Nanobody variants against a DUF1176 protein

The target is a DUF1176 domain-containing protein from Aurantimonadaceae, possibly just one domain of it.

Target sequence: MTIRRSVFLTLAALAPLALQALPARAIDQTLPSAEEPAAEDDYMDDRSTPEQLVRSLYNAINRHEYLRAWSYFSEDSGRPDFETFAKGYETTGGVRLKLGEPTSDGAAGSIYTSVPTVIEATGTDGAVRVFTGCYVTRFVQPANQATPPFVPLQIDKSTLRPARTKFDETSGDCPAGGE

Starting nanobody: EVQLLESGGGLVQAGDSLRLSCAASGRTYSINVVGWFRQAPGKEREFVAAIYWSGDDTYYADSVKGRFTISRDNAKNTVYLQMNSLKPEDTAIYYCAAQVLVFGFLHPEPELFLYWGQGTQVTVSS

Here is the predicted structure of the unmutated complex.
Amino acid sequence: MTIRRSVFLTLAALAPLALQALPARAIDQTLPSAEEPAAEDDYMDDRSTPEQLVRSLYNAINRHEYLRAWSYFSEDSGRPDFETFAKGYETTGGVRLKLGEPTSDGAAGSIYTSVPTVIEATGTDGAVRVFTGCYVTRFVQPANQATPPFVPLQIDKSTLRPARTKFDETSGDCPAGGE
Amino acid sequence: EVQLLESGGGLVQAGDSLRLSCAASGRTYSINVVGWFRQAPGKEREFVAAIYWSGDDTYYADSVKGRFTISRDNAKNTVYLQMNSLKPEDTAIYYCAAQVLVFGFLHPEPELFLYWGQGTQVTVSS
């Protein structure tokens, strides 16, 4: 009459195996689950004013929407082809924008608006540069456009140069040359 | 659109100076950067120097820094490359080129320059 005491040894083998299944969950908690907030700008496509057009340009650049950015320039602006334009921004990590008080003049059935502009470009390597200058927009009155293609409010010219001062201390500069 | 015309190339002795000119015409108000590139026999085209069209910021390749000076005359729509202390290694065809947009940072890649001149030969004999 042997015997049944040998069966009780099976209970000790179950506890160690359950614990080793859980370490994978602890490793998941050490993974970067929370994205660093590189808050992307909300989509903005606003051609209603010269200032909003320039803001929409840099909104597109900051969102990496280079076809939309390219589309804001007129063919007469001297913009390169799209592929060249997009390549020109491949080392740009982000751009801060500051606009000054615009001025407008009429010429040859268009309204030209000069928008004083400051940008701070941050490279993908973290380098920072400040640029100052001007965007000029052209508005061909939509009511006077009777034949395709429709010409929207567009950037006609850009003149930017490195600033000597920090972004917060820099003002945009529109030369009087277009007048 | 934009036309670029180089001049001032030639044959010189090592240690001499030479000034290249790049005259821009057409829609020059659309230019943001003018640069110089060079191509030596059997080599790829390389960046030499650049200047912003508006303002005075300049950039140089390490091989020419301290010897070459880029400058601009706004009244003439002309960019100059003053080349001092010339070496046989400076022998190349020199090209003027223009970027239309400021891309935040200067990109010395030839593909990003939309307009090109025909080139001017510089030969430096020892």

The site combines a helical stretch, including target F85, G88 and Y89, with strands carrying A121, R129, F131 and K157 through P162. Numbering runs sequentially along each chain, without an antibody scheme. All structures and shifts in binding here are computed, and none is confirmed by measurement. Each variant modifies the incumbent, the best design so far.

1. In the binder's CDR3 loop, V100 rests on target G78, and F103 on target F85, G88 and Y89. Would V to Y at position 100 with F to P at position 103 leave binding unaffected? No, predicted binding drops, and no reliable complex emerges. Tyrosine may crowd the contact, or proline may sacrifice a useful aromatic face.

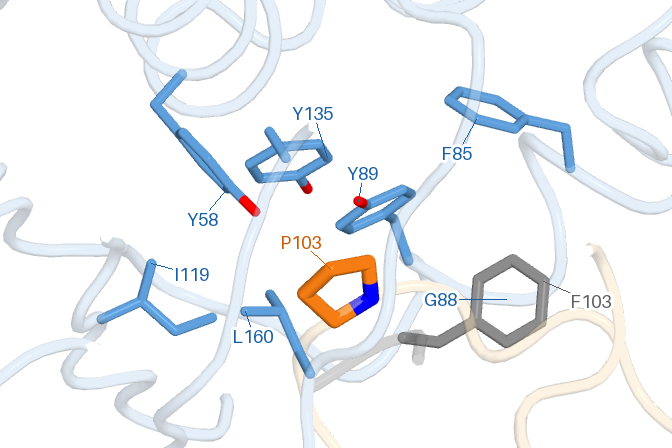
F to P at position 103 near target F85, G88 and Y89, with the old side chain gray, the new one orange and target residues blue. Dashes in these pictures mark polar contacts in a single prediction; the discussion ignores those that don't recur across predictions.

2. Binder N32, in CDR1, hydrogen-bonds to the backbone of target S158 and L160, while V100 touches G78. How does N to H at position 32 with V to E at position 100 fare? It fares worse in the prediction, without a dependable placement. Histidine may miss the amide's bonding geometry, or glutamate may bring charge to a nonpolar contact.

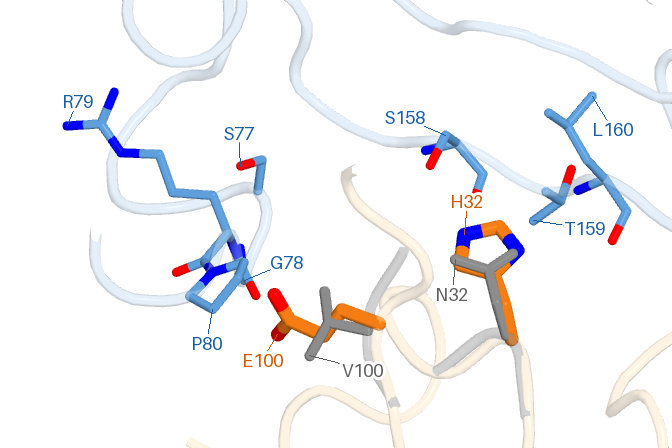
N to H at position 32 and V to E at position 100, overlaid on the earlier pose near target G78, S158 and L160.

3. Binder Y52, in CDR2, lies against target F131 and P162, and V102 against F131 and L160. True or false: Y to L at position 52 with V to L at position 102 leaves binding about equal? False; the variant is predicted to bind worse, and its position is uncertain. Both sites stay hydrophobic, so shape probably matters at one or both.

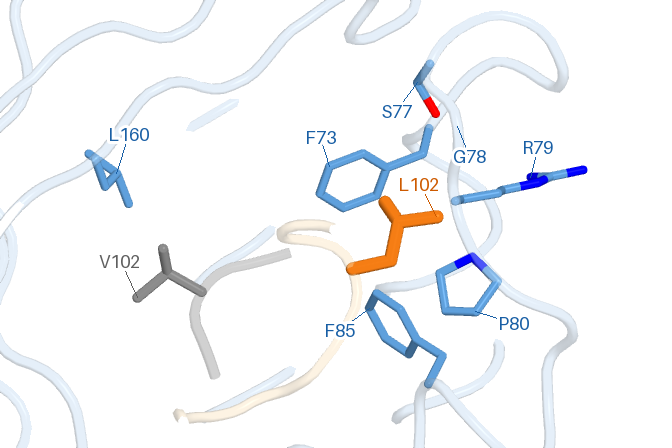
V to L at position 102, overlaid on the earlier pose near target F73, F85 and L160.

4. Binder Y59, in CDR2, has no lasting target contact, while L112, in CDR3, covers target T84 and G88. What follows from Y to S at position 59 with L to Q at position 112? Predicted binding weakens, and no convincing complex forms. Losing leucine's nonpolar cover could be responsible, as could losing internal support from tyrosine.

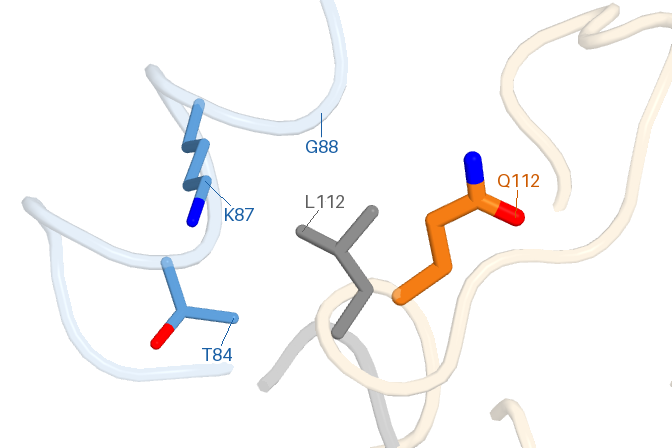
L to Q at position 112 beside target T84, K87 and G88.

5. Binder S54, in CDR2, leans on target R161. Is S to V at position 54 likely to gain or lose affinity? Likely neither; predicted affinity holds and the incumbent stays. Valine touches the same arginine, suggesting that this contact does not need a hydroxyl.

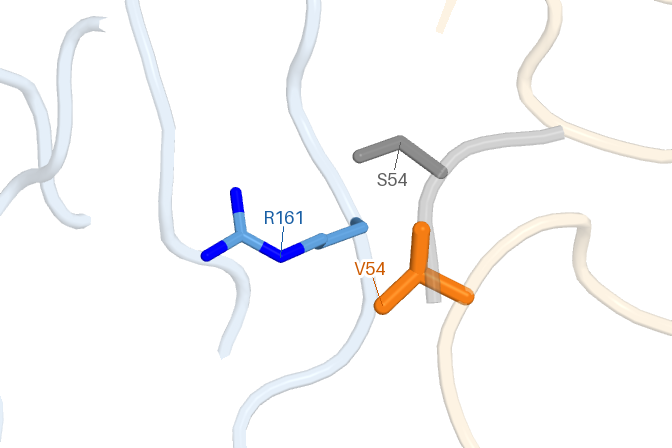
S to V at position 54 beside target R161.

6. Binder Q99, at the start of CDR3, makes no steady contact with the target. Does the nanobody bind better with Q to L at position 99? Yes, far better by prediction, and this variant becomes the incumbent. Leucine makes no steady contact either, though binder Y29 gains a backbone hydrogen bond to target K157. Direct contacts do not explain so large a gain; leucine may help seat the loop from within.

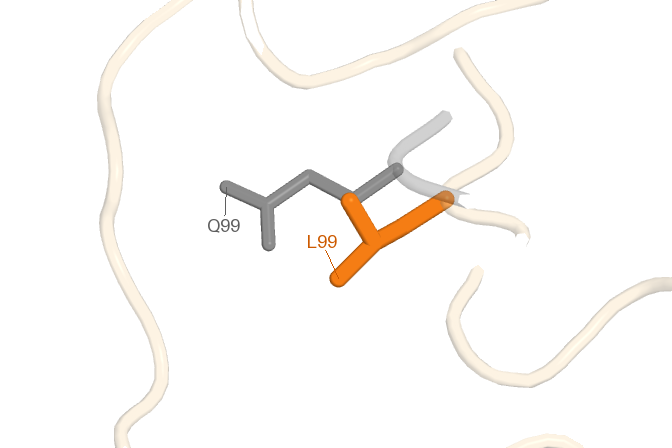
Q to L at position 99, with no target residue near enough to draw.

7. Binder Y29, in CDR1, rests on target K157 and bonds to it through the backbone. Is it true that Y to S at position 29 leaves binding unaffected? Yes, predicted binding is essentially unaffected, and the change is set aside. Serine only grazes target K157 and T159, so the ring appears dispensable.

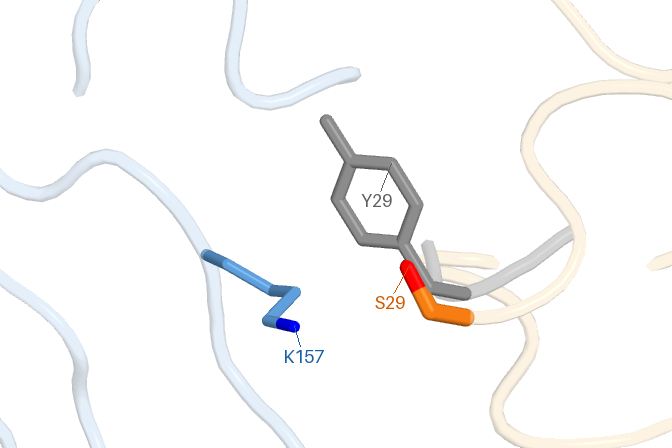
Y to S at position 29 beside target K157.

8. Binder G104, in CDR3, merely brushes target I119, A121, R129 and F131. How does G to P at position 104 compare with the incumbent? It fares about equally in the model and is not kept. Proline meets target Y89 and A121 and makes a backbone hydrogen bond to R129, while binder F105 reaches T92. However, binder R27 loses its bond to target D76, and L112 leaves G88. Gains and losses may cancel.

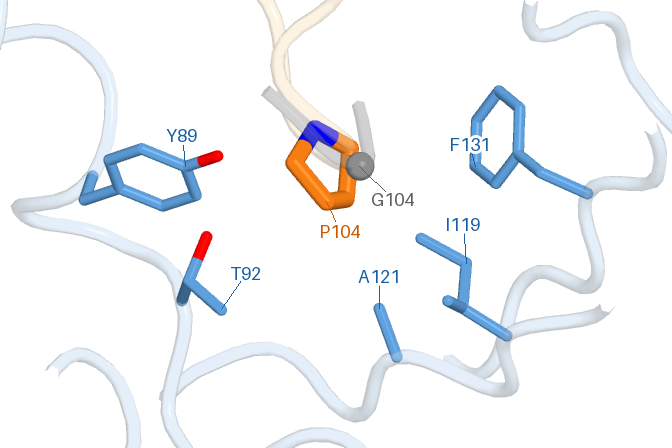
G to P at position 104 among target Y89, A121 and F131.

9. Binder V102 sits against target F131 and L160. Suppose someone claims that V to Y at position 102 binds about as well; is that true? No, the variant is predicted to bind far worse. The nanobody shifts, and tyrosine only skims target S158 and L160. The ring is probably too large for the space valine fills.

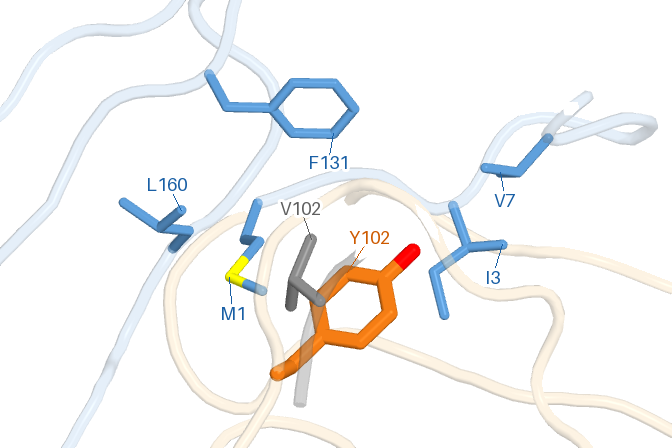
V to Y at position 102 with target F131 and L160.

10. Binder Y29 still contacts target K157, and G104 lies loosely by A121 and its neighbours. What consequence does combining Y to S at position 29 with G to P at position 104 have? Predicted binding becomes stronger, and both changes are carried forward. Serine barely reaches the target, while proline again meets Y89, A121 and R129, and binder F105 gains T92. Binder H107 and L112 lose their packing on target T91 and G88. Neither change helped alone, and the contacts do not clearly explain why the pair does.

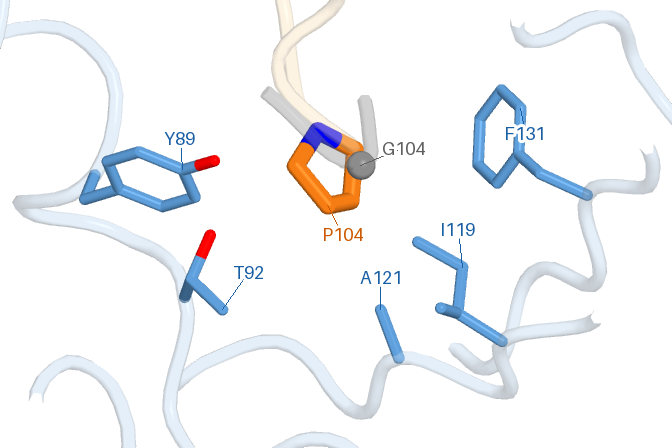
G to P at position 104 near target Y89, T92 and A121.

11. Binder Y52 now lies on target R161 and P162, and E109, in CDR3, just reaches K87. Would Y to F at position 52 with E to D at position 109 gain or lose affinity? Likely neither; computed affinity holds, so the incumbent remains. Phenylalanine keeps the same contacts, suggesting that the ring matters more than its hydroxyl. The shorter aspartate gives up a contact that was already marginal.

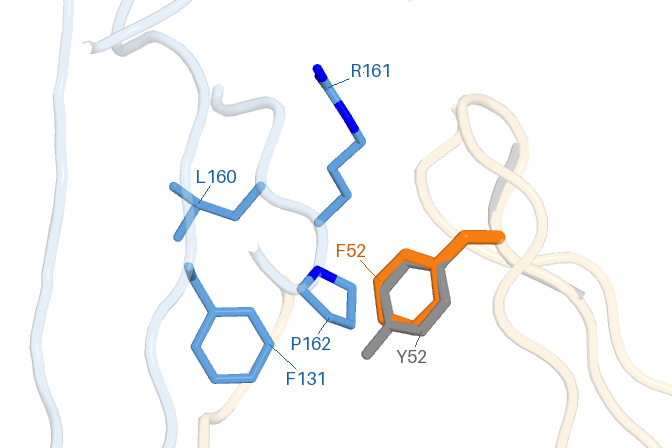
Y to F at position 52 beside target F131, R161 and P162.

12. Binder V102 touches target F131 and L160, and L114, late in CDR3, touches G78. Is binding better with V to P at position 102 and L to Q at position 114? Yes, it is predicted to be better, and this variant takes over. Proline settles on target S158 and L160 and glutamine on P80, although binder F103 leaves F85. Compact proline may stiffen the loop without crowding it, but the credit cannot be divided between the changes.

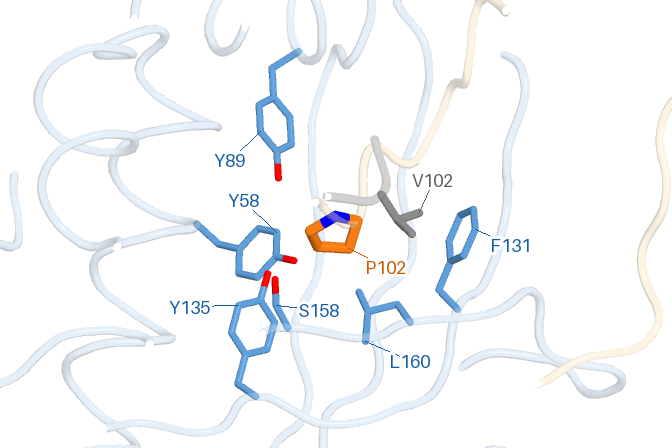
V to P at position 102 near target F131, S158 and L160.

13. Binder S29 now hydrogen-bonds to target K157, and F103 covers G88 and Y89. Would S to M at position 29 with F to Y at position 103 leave binding unaffected? Yes, essentially, in the prediction, and neither change is kept. Methionine makes a backbone hydrogen bond to target T159. Tyrosine preserves the ring's contacts and bonds to the backbone of F85, while binder L112 regains G88. These new bonds may simply replace interactions with water.

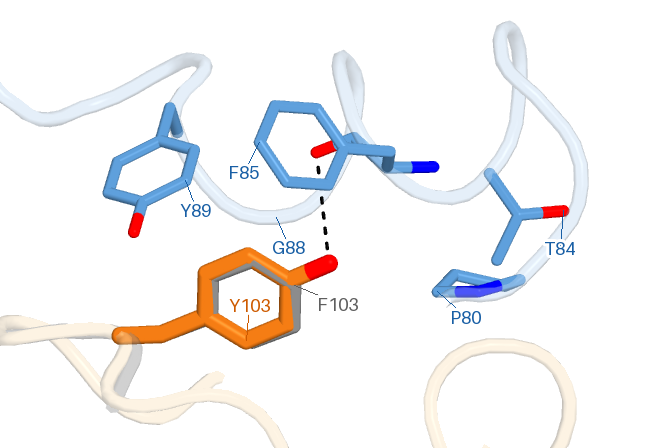
F to Y at position 103 beside target F85, G88 and Y89.

14. Binder F103 rests on target G88 and Y89, while P104 nestles among Y89, T92, I119, A121 and F131, with a backbone bond to R129. How does F to L at position 103 with P to N at position 104 fare? It fares far worse by prediction. Leucine keeps its neighbours, but asparagine only touches A121 and hydrogen-bonds to T92. Binder P102 gains contacts with target Y89 and Y135, yet Y59 loses a hydrogen bond to R129 and F105 leaves A127. A polar amide probably suits this largely nonpolar hollow poorly, though leucine may share the blame.

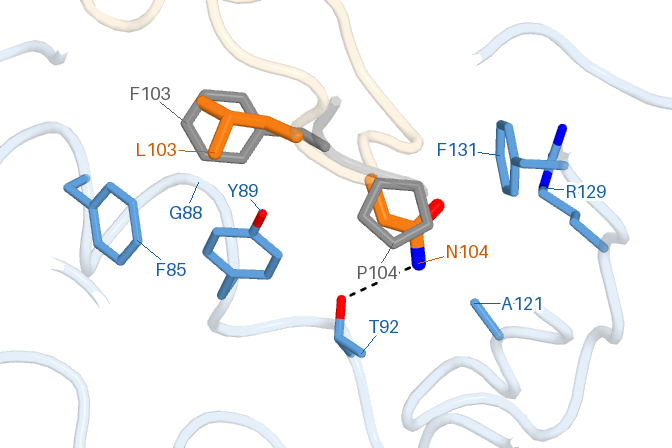
F to L at position 103 and P to N at position 104 near target Y89, T92 and A121.

15. Binder Y52 lies on target R161 and P162, and its CDR2 neighbour D57 touches P162 and forms a salt bridge with R164. True or false: Y to K at position 52 with D to E at position 57 binds about equally? False; predicted binding is far worse, with no trustworthy arrangement. Lysine removes a ring and puts positive charge near arginines, while the longer glutamate may misalign the bridge. Either could be responsible.

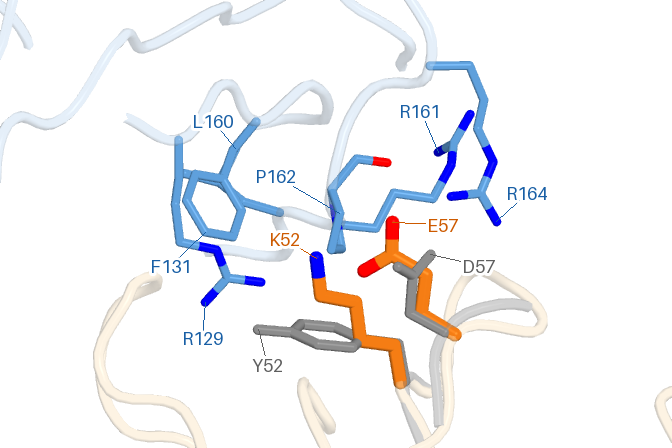
Y to K at position 52 and D to E at position 57, overlaid on the earlier pose near target R161, P162 and R164.

16. Binder P104 fills the hollow between target Y89, T92, I119, A121 and F131 and bonds to R129. What does P to L at position 104 do to binding? Predicted binding becomes much weaker. Leucine retains I119, A121 and F131 but loses the rest. Binder L101 gains target R79, while Y59 loses its bond to R129 and E109 its salt bridge with K87. Hydrophobicity alone seems insufficient; proline's compact shape and restrained backbone probably matter.

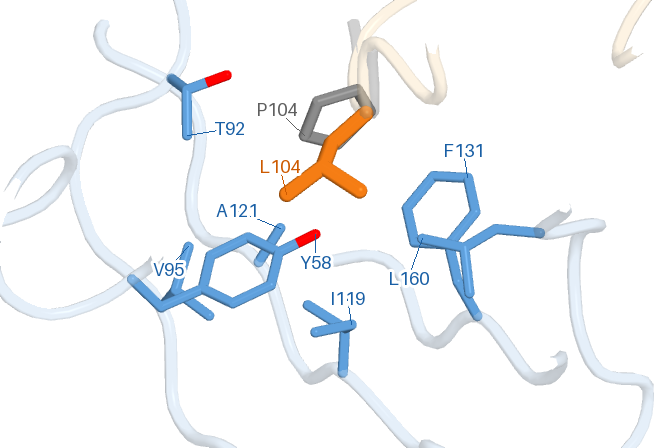
P to L at position 104 among target I119, A121 and F131.

The best design is variant 12, which carries S29, L99, P102, P104 and Q114. It is predicted to bind far better than the start, with a confidently modelled interface.

Final sequence: EVQLLESGGGLVQAGDSLRLSCAASGRTSSINVVGWFRQAPGKEREFVAAIYWSGDDTYYADSVKGRFTISRDNAKNTVYLQMNSLKPEDTAIYYCAALVLPFPFLHPEPELFQYWGQGTQVTVSS

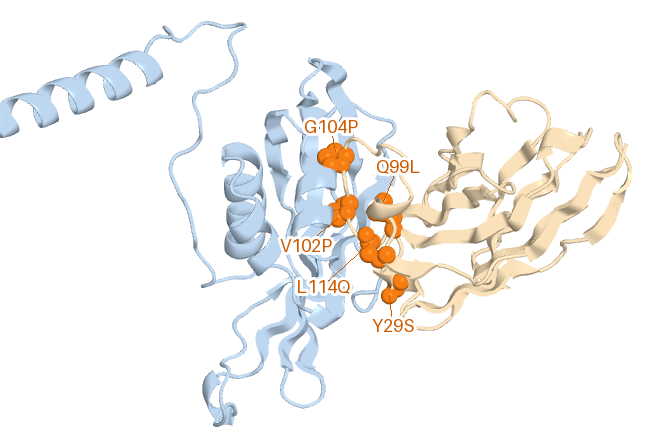
The final complex, with the target pale blue, the binder pale orange and side chains that differ from the start as orange spheres.

For this target, the predictions favor a largely nonpolar CDR3 tip. Binder L101 covers target F73, P80 and F85, and compact P102 meets L160. An aromatic ring at 103 lies over target G88 and Y89, P104 fills the hollow by A121, and F105 extends along T122, G123 and R129. Leucine at binder position 99 gives a large predicted gain without steady target contact.

Around this core, the predictions favor an aromatic ring at binder position 52 against target P162, and N32 bonding to the backbone of S158 and L160. Binder D57 pairs with target R164, E109 and E111 with K87, and R27 with D156, though none is tested alone. Binder positions 29 and 54 appear more tolerant.

The clearest things to avoid are tyrosine at binder position 102 and leucine at 104. Proline or leucine at 103, asparagine at 104, bulk or charge at 100, and nonaromatic residues at 52 also accompany predicted losses, but only alongside other changes.